# A nanobody against a HAD-like hydrolase: notes on the interface

The target is a haloacid dehalogenase-like hydrolase from core chlorophytes, possibly one domain of the full protein. The binder is a nanobody, numbered sequentially along the chain. No measured binding data enter these notes; structures and outcomes alike are computed.

Target sequence: MAAVTAAQKRPVLLLDIMDTVVYDPFFKEMPVFFNMSFKELLAAKHPTAWVEFECGEITEEQLLAKFFADGRHVDGAALKQMMVSSYRYLDGMPELLRRLGAAGYPLHACSNYPAWWRLIEDKLAPSQYLAWSFVSCEGPMKGFRKPSREAFEACLRALDVPAAEVVFVDDRAVNVEAAAAAGLDGILFEGAEALEAALRARGLQF

Starting binder sequence: QVQLQESGGGLVQPGGSLRLSCAASGTGSSLYDMGWYRQAPGKERELVASINKEFILEYAESVEGRFTISRDNVKNTLYLQMNSLKPEDTAMYYCRDDKTGSWGQGTQVTVSS

The two are predicted to dock like this:
């Protein structure tokens, strides 16, 4: 009994959400919504408003008022409707998360995302699989964003486990590297099948 | 597989300017999560400037106000405009795809009188 327990890996899973669990419409659908190219949207956007909103520093009303640097009107209801219509789980992720949860692994979100995470929850209910423990706009991680060291330290303080016992999954190599520098076990997300293989290679049973 | 090729480095006097280019080719590159990094002799590689898919621009404190990252989607090219160059900016400069982790070969910038 004891020897088998010592050989098993039972880490806490810390999961990116956008483009790991849920499709992120910000990149492709948002330029189309505004009838702009990526370059045009980047040039017209207020330089800090989205980061301020992601960090919980401004309200949705304030974001919409300054979304564009020139102050042009943004139809916030239509923008949110487009975002909601676009949210979906990435292929294979609900089943993978269900199996991990059934096997008893704690699953926590770690997301650079504003209060609109509630729109994702309302549509897709990721809370059936994971806890929305760490979002940049509120709670223990408020005001910090990946890849900052402070973001991972805030997660570790709240989880209250050794960094080496946390597996962090993210679709961006820069975030995975930052997590590794903070002592977490990082996995670059390349789809649900690849993630499953990477978790099993680490000794997780599920 | 993405391939990244930097150009535009060289020798410049203090106070001068250079514009670095990073041409992307191959599959998997979108130039959406991209960064410029540098490595001075005997030091670790550090972020200089980045742009991501949420349209967020970030700059190292040491270059803020002097360097500007930009991109040209038609040419599939990332740029770093470096103004008011200082001897401490001397380094090998690398382009990186921050999503995939792919690196370019680097281009040398030397700021010396």
């Amino acid at each position: 009994m004891a020897a088998v327990t010592a050989a098993q890996k039972r880490p806490v899973l810390l999961l990116d959400i956008m483009d790991t669990v849920v499709y992120d419409p910000f990149f492709k659908e948002m330029p189309v919504f505004f009838n702009m190219s990526f370059k045009e949207l980047l040039a017209a956007k207020h330089p800090t408003a989205w980061v301020e909103f992601e960090c919980g520093e401004i309200t949705e009303e304030q974001l919409l008022a300054k979304f564009f640097a020139d102050g042009r009107h943004v139809d916030g209801a239509a923008l949110k409707q487009m975002m909601v219509s676009s949210y979906r789980y990435l292929d294979g992720m609900p089943e993978l998360l269900r199996r991990l949860g059934a096997a008893g692994y704690p699953l926590h979100a770690c997301s650079n995302y504003p209060a609109w995470w509630r729109l994702i929850e309302d549509k897709l209910a990721p809370s059936q699989y994971l806890a929305w423990s760490f979002v940049s706009c509120e709670g223990p991680m408020k005001g910090f964003r990946k890849p900052s060291r402070e973001a991972f330290e805030a997660c570790l303080r709240a989880l209250d486990v050794p960094a080496a016992e946390v597996v962090f999954v993210d679709d961006r190599a820069v975030n995975v590297e930052a997590a590794a520098a903070a002592g977490l076990d990082g996995i670059l997300f390349e789809g649900a099948e690849a993630l499953e293989a990477a978790l099993r290679a680490r000794g997780l049973q599920f | 597989q993405v391939q990244l090729q930097e150009s535009g480095g060289g020798l410049v006097q203090p106070g001068g300017s250079l514009r670095l280019s990073c041409a992307a080719s191959g599959t998997g590159s979108s130039l959406y999560d991209m960064g410029w990094y540098r490595q001075a002799p005997g030091k670790e590689r550090e972020l200089v400037a980045s742009i991501n898919k949420e349209f967020i621009l970030e700059y190292a404190e040491s270059v803020e106000g002097r360097f500007t990252i930009s991109r040209d989607n038609v040419k599939n090219t990332l740029y770093l405009q470096m103004n008011s160059l200082k001897p401490e900016d001397t380094a090998m400069y690398y382009c990186r795809d921050d999503k995939t982790g792919s690196w370019g070969q680097g281009t040398q910038v030397t700021v010396s009188s």

In the starting model, CDR2 covers a largely greasy surface. Binder Phe55 sits among target Phe26, Phe38, Leu41, Leu42 and Lys45, while Ile51 also meets Leu42. Acidic target residues lie alongside: binder Lys53 pairs with Asp19 and Asp24. In CDR1, Tyr32 rests on Phe27 and Phe38, and Asp33 pairs with Arg172. CDR3 holds the other side, with Arg96 pairing with Glu177, Lys99 with Asp171, and Asp98 and Lys99 sharing backbone hydrogen bonds with the 173-174 stretch.

## The tip of CDR2

The first mutant carries Lys53 to Arg. The lysine forms salt bridges with target Asp19 and Asp24 and lies against Phe27, with Arg172 uncomfortably near. As long as this edit is included, the binder is predicted to underperform the template by a wide margin. The model settles on no reliable pose, so there are no new contacts to read. Both side chains are positively charged, so charge alone doesn't explain the result. The template stays as it is.

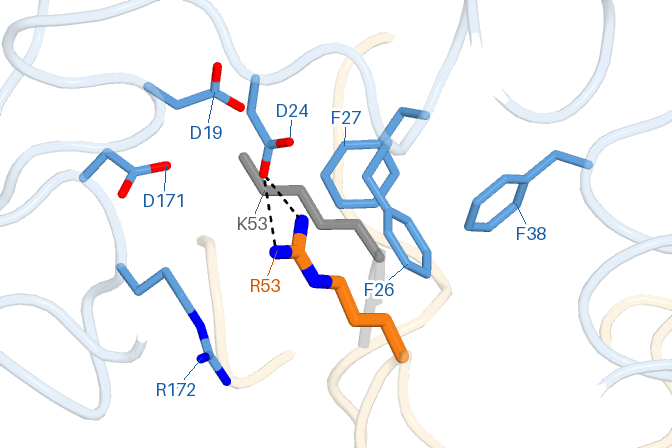
Close-up of Lys53 to Arg (old side chain gray, new one orange, target residues blue), with target Asp19, Asp24 and Arg172. These views use one predicted model apiece and draw its polar contacts as dashes; a bond that most other predictions lack is treated as absent in the text.

The next mutant carries Glu54 to Tyr. The binder's glutamate pairs with target Arg172 and touches Phe26 and Trp50, but it also sits near two target acids, Asp24 and Glu54. The binder with this edit should, by prediction, bind the target more avidly than the template. Tyr54 hydrogen-bonds to Asp24 and keeps Phe26 and Trp50, while the backbone of Phe55 gains a hydrogen bond to Lys45. Removing a negative charge from an acidic neighborhood probably helps. Tyr54 enters the template.

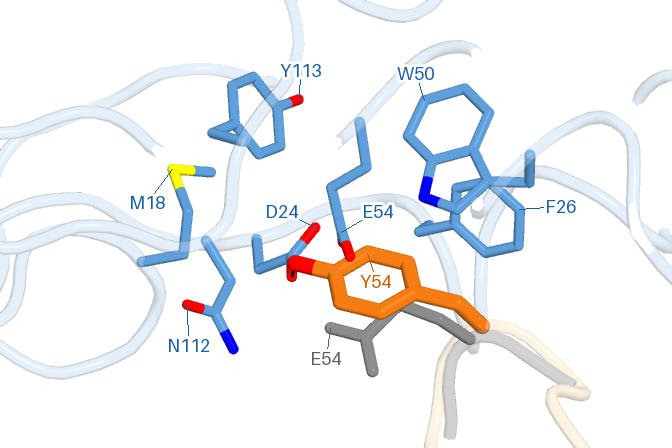
Close-up of Glu54 to Tyr, with target Asp24, Phe26, Trp50 and Glu54.

## CDR1 beside the acidic patch

This mutant carries Tyr32 to Arg, in CDR1. In the current template the tyrosine rests on target Phe27. The Tyr32 to Arg variant is predicted to lose a great deal of affinity for the target. No dependable placement emerges for Arg32. Losing an aromatic partner for Phe27 may contribute. The template keeps Tyr32.

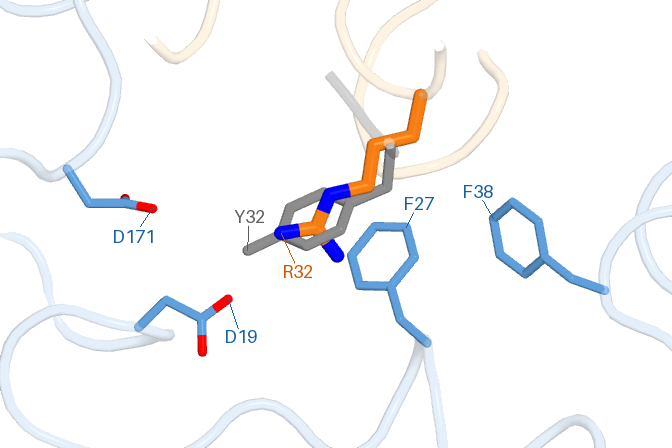
Close-up of Tyr32 to Arg, with target Asp19, Phe27, Phe38 and Asp171.

The following mutant combines Tyr32 to Arg with Lys53 to Arg. The old pair offers a tyrosine on Phe27 and a lysine bridging Asp19 and Asp24. Carrying both edits, the binder is predicted to form a far weaker interaction with the target than the template does. Again the interface is not resolved with confidence, and the contacts don't explain why. Neither edit is carried forward.

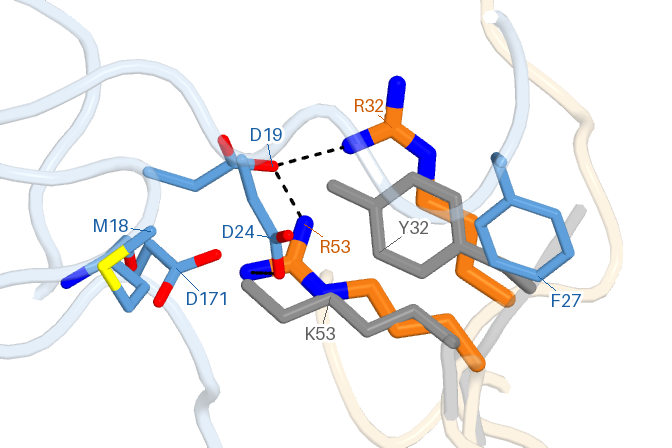
Close-up of Lys53 to Arg and Tyr32 to Arg, with target Asp19, Asp24, Phe27 and Asp171.

## The end of CDR2 and the CDR3 contacts

One mutant makes three edits: Ile56 to Leu in CDR2, and Arg96 to Ile and Asp98 to Gly in CDR3. Ile56 touches target Val51, Arg96 pairs with Glu177, and Asp98 contacts Val174 and shares backbone hydrogen bonds with Ala173 and Val174. Note re this trio: predicted to weaken affinity for the target severely. The model commits to no arrangement. Isoleucine cannot replace the charge that Arg96 offers Glu177, a plausible part of the loss, though the edits cannot be separated. The template is unchanged.

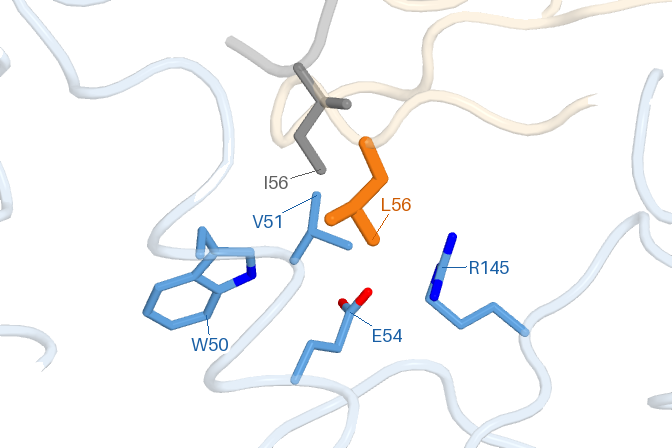
Close-up of Ile56 to Leu, with target Trp50, Val51, Glu54 and Arg145.

Another mutant pairs Leu57 to Phe in CDR2 with Lys99 to His in CDR3. Leu57 sits against target Leu42; Lys99 pairs with Asp171 and hydrogen-bonds through its backbone with Ala173. The predicted binding call for the pair against the target is a large loss. No trustworthy pose results. Histidine is usually less positively charged than lysine, which may weaken the pairing with Asp171, but the larger Phe57 could matter as much. Both edits are dropped.

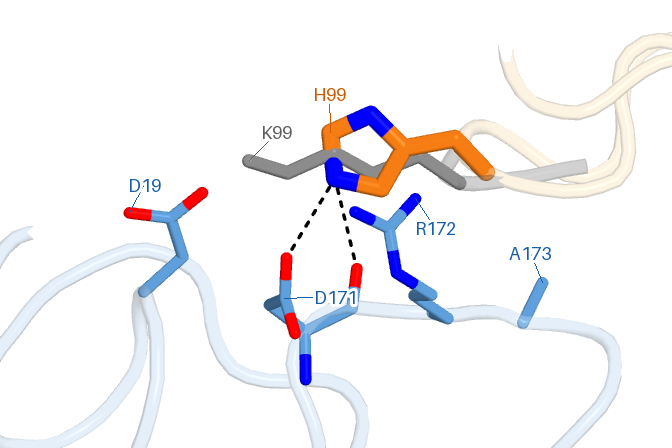
Close-up of Lys99 to His, with target Asp19, Asp171, Arg172 and Ala173.

Lys53 to Arg returns alone, now beside Tyr54. The lysine still bridges Asp19 and Asp24 and touches Phe27. As long as this edit is included, the binder is predicted to fall far short of the template. The model once more finds no firm pose, and with the charge preserved the cause remains open. Lys53 stays.

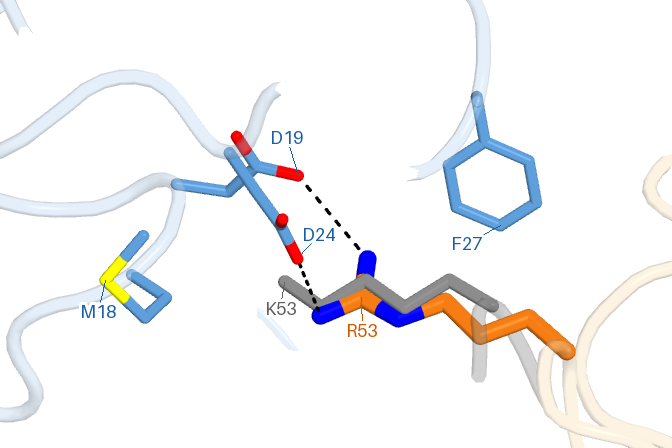
Close-up of Lys53 to Arg beside Tyr54, with target Met18, Asp19, Asp24 and Phe27.

The next mutant carries Leu57 to Tyr. The leucine's one listed partner is target Leu42. The binder with this edit should, by prediction, bind the target far less avidly than the template. Its interface stays unresolved. A bulkier, more polar ring may suit the spot beside Leu42 poorly. Leu57 remains in the template.

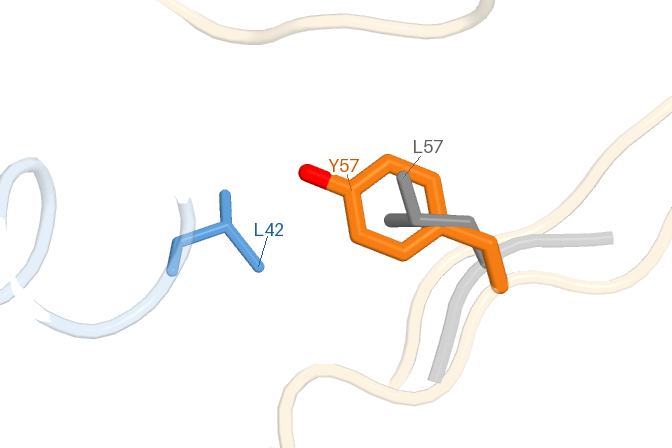
Close-up of Leu57 to Tyr, with target Leu42.

## Positions 54 and 55 of CDR2

This mutant carries Tyr54 to Arg and Phe55 to Leu. Tyr54 touches Phe26 and Trp50 and hydrogen-bonds to Asp24; Phe55 fills the greasy area from Phe26 to Leu42. The double variant is predicted to gain a great deal of affinity for the target. Arg54 forms salt bridges with target Asp24 and Glu54, and its side chain hydrogen-bonds to the backbone of Asn112. Leu55 keeps Phe38, Leu41, Leu42 and Lys45 but gives up Phe26 and Phe27. A positive charge between two acids is a likely benefit, though this mutant alone cannot divide the credit. Both edits join the template.

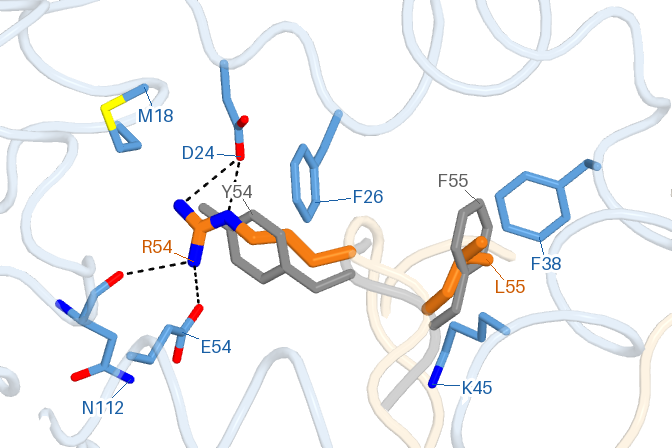
Close-up of Tyr54 to Arg and Phe55 to Leu, with target Asp24, Phe26, Glu54 and Asn112.

A triple mutant follows: Tyr32 to Glu, Lys53 to Asn and Arg54 to Asp. Tyr32 rests on Phe27, Lys53 bridges Asp19 and Asp24, and Arg54 bridges Asp24 and Glu54. Carrying these edits, the binder is predicted to form a much weaker interaction with the target than the template does. Glu32 and Asn53 still touch Phe27, but the salt bridges from positions 53 and 54 are gone, and Asp54 lies near target Glu54. Trading positive charge for negative or neutral groups beside acids fits the loss, with no edit singled out. The template stands.

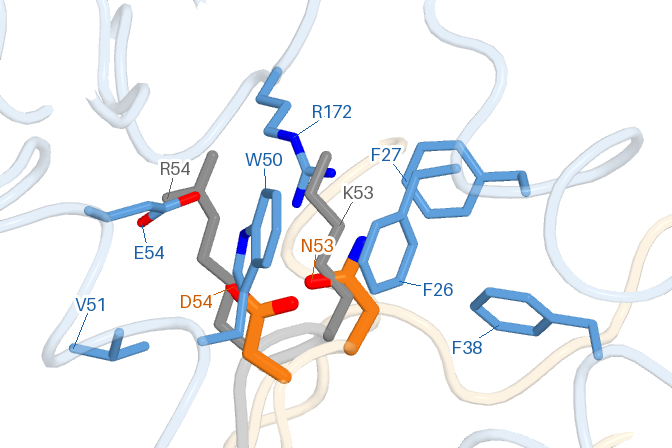
Close-up of Arg54 to Asp and Lys53 to Asn, with target Phe27, Trp50, Val51 and Glu54.

## Leu57 against target Leu42

The next mutant carries Leu57 to Pro, replacing the residue that meets target Leu42. Note re this edit: predicted to weaken affinity for the target severely. No stable picture of the interface emerges. Proline restricts the backbone, which may disturb this part of CDR2. The edit goes no further.

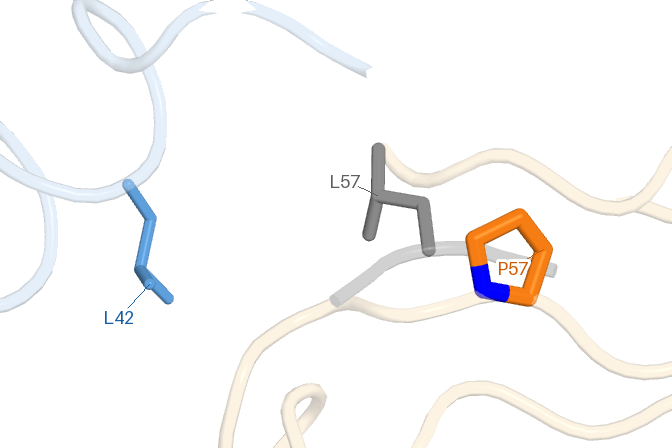
Close-up of Leu57 to Pro, with target Leu42.

Here the edit is Leu57 to Met, another hydrophobic side chain facing Leu42. The predicted binding call for this edit against the target is a large loss. Met57 still touches Leu42, so the listed contacts don't account for the drop. Leu57 is kept.

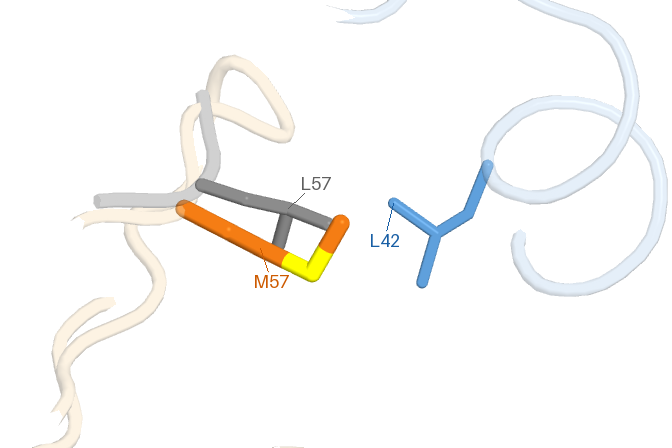
Close-up of Leu57 to Met, with target Leu42.

## CDR1 and CDR2 around the acids

This mutant carries Arg54 to Ser. The arginine bridges target Asp24 and Glu54, reaches the backbone of Asn112, and touches Met18, Phe26, Trp50 and Tyr113. As long as this edit is included, the binder is predicted to underperform the template. Ser54 retains only Phe26. A short, neutral side chain cannot replace those salt bridges, the likely reason for the loss. Arg54 stays.

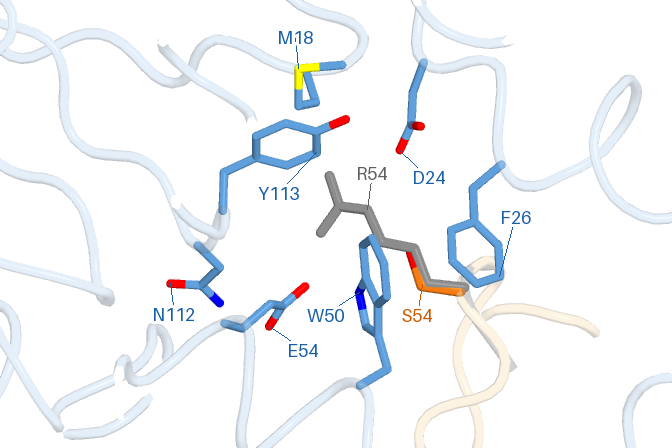
Close-up of Arg54 to Ser, with target Asp24, Phe26, Glu54 and Asn112.

A triple mutant brings Tyr32 to Arg, Asn52 to Ser and Lys53 to Arg. Tyr32 rests on Phe27, Asn52 has only marginal contact with Arg145 and Arg172, and Lys53 bridges Asp19 and Asp24. The binder with these edits should, by prediction, bind the target more avidly than the template. Arg32 now pairs with Asp19 while keeping Phe27, and Arg53 pairs with Asp19 and Asp171; Ser52 has no lasting contact. Added positive charge near acids probably helps, but the share of each edit is unknown. All three enter the template.

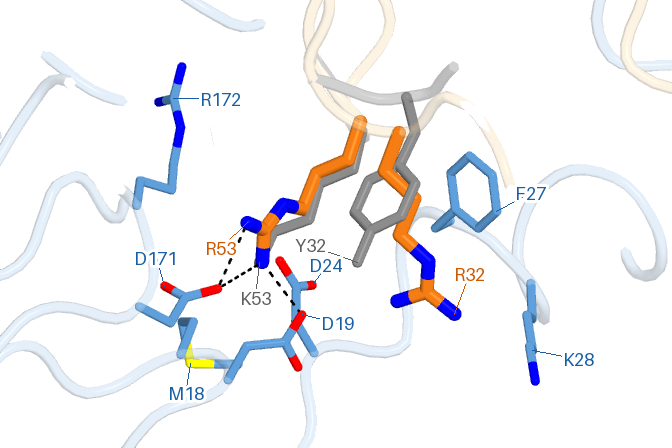
Close-up of Lys53 to Arg and Tyr32 to Arg, with target Asp19, Phe27, Asp171 and Arg172.

The next mutant carries Arg54 to Phe and Leu55 to Phe. Arg54 bridges Asp24 and Glu54; Leu55 touches Leu41, Leu42 and Lys45. The double variant is predicted to lose a great deal of affinity for the target. Phe54 moves onto Phe27 and Phe38, and Phe55 meets Phe26, Met30, Leu42 and Lys45. Arg53 trades its Asp19 pairing for one with Asp24. More greasy contact apparently doesn't offset the lost charge at position 54, though the two edits remain entangled. The template is retained.

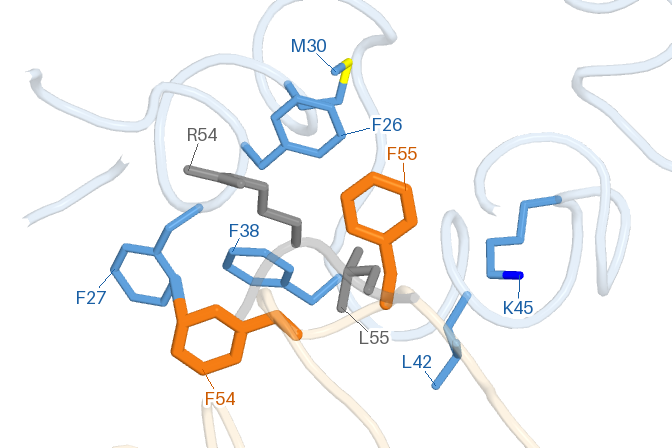
Close-up of Arg54 to Phe and Leu55 to Phe, with target Phe26, Phe27, Phe38 and Leu42.

Arg54 to Asp is now made alone, removing the same salt bridges to Asp24 and Glu54. Carrying this edit, the binder is predicted to form a weaker interaction with the target than the template does. Asp54 hydrogen-bonds to Trp50 and touches Phe26, but sits near target Glu54. Arg53 gains Asp24, evidently without full compensation. Like charges facing each other are the probable problem. Arg54 remains.

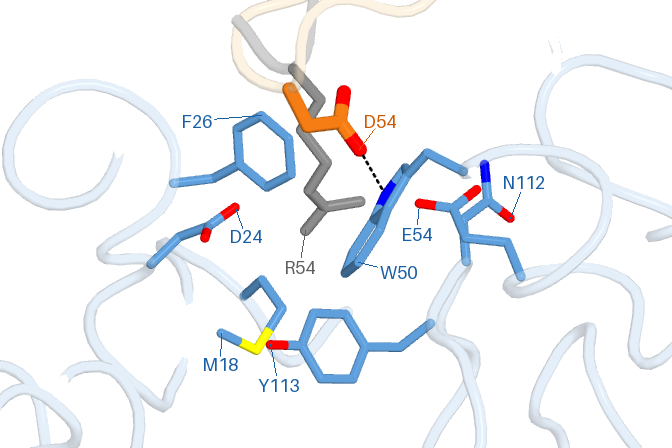
Close-up of Arg54 to Asp, with target Asp24, Trp50, Glu54 and Asn112.

## The final interface

The best design is therefore the template carrying Arg32, Ser52, Arg53, Arg54 and Leu55, predicted to bind far more strongly than the starting binder.

Final binder sequence: QVQLQESGGGLVQPGGSLRLSCAASGTGSSLRDMGWYRQAPGKERELVASISRRLILEYAESVEGRFTISRDNVKNTLYLQMNSLKPEDTAMYYCRDDKTGSWGQGTQVTVSS

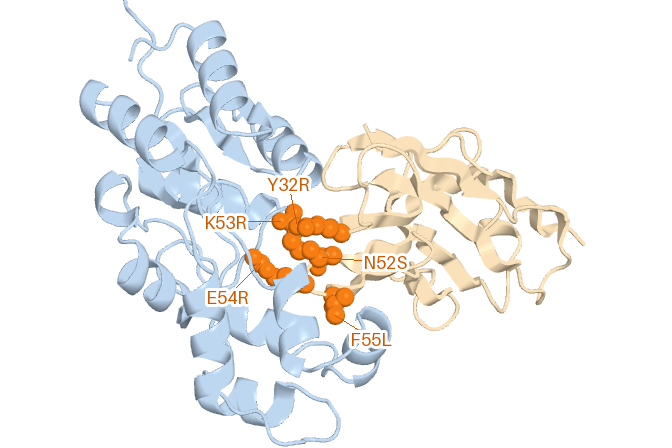
The whole final complex, target pale blue and binder pale orange, with the side chains that differ from the start as orange spheres.

## What this target wants from a binder

The predictions favor a positively charged CDR2 tip. At position 54, arginine suits target Asp24 and Glu54; serine and aspartate each cost predicted affinity when tested alone, and the starting glutamate gives way to tyrosine. At position 53, a basic residue looks useful, but arginine is context-dependent: it fails alone in two earlier templates and succeeds only with Arg32 and Ser52, once Arg54 and Leu55 are present. Arg32 shows the same dependence.

Position 55 needs a hydrophobic side chain for the Leu41-Leu42 area. Whether leucine truly beats phenylalanine is unsettled, because position 54 changes alongside it each time. Position 57 favors leucine: tyrosine, proline and methionine each fail alone, and phenylalanine fails in company.

In CDR3, keeping Arg96 for Glu177, Lys99 for Asp171 and Asp98 beside Ala173 and Val174 is the cautious choice, since these residues are tested only in combinations. Asp33, never varied, keeps its pairing with Arg172. Above all, the predictions advise against placing acidic side chains near target Asp24 and Glu54, and against assuming that a similar side chain, or a retained contact, preserves binding.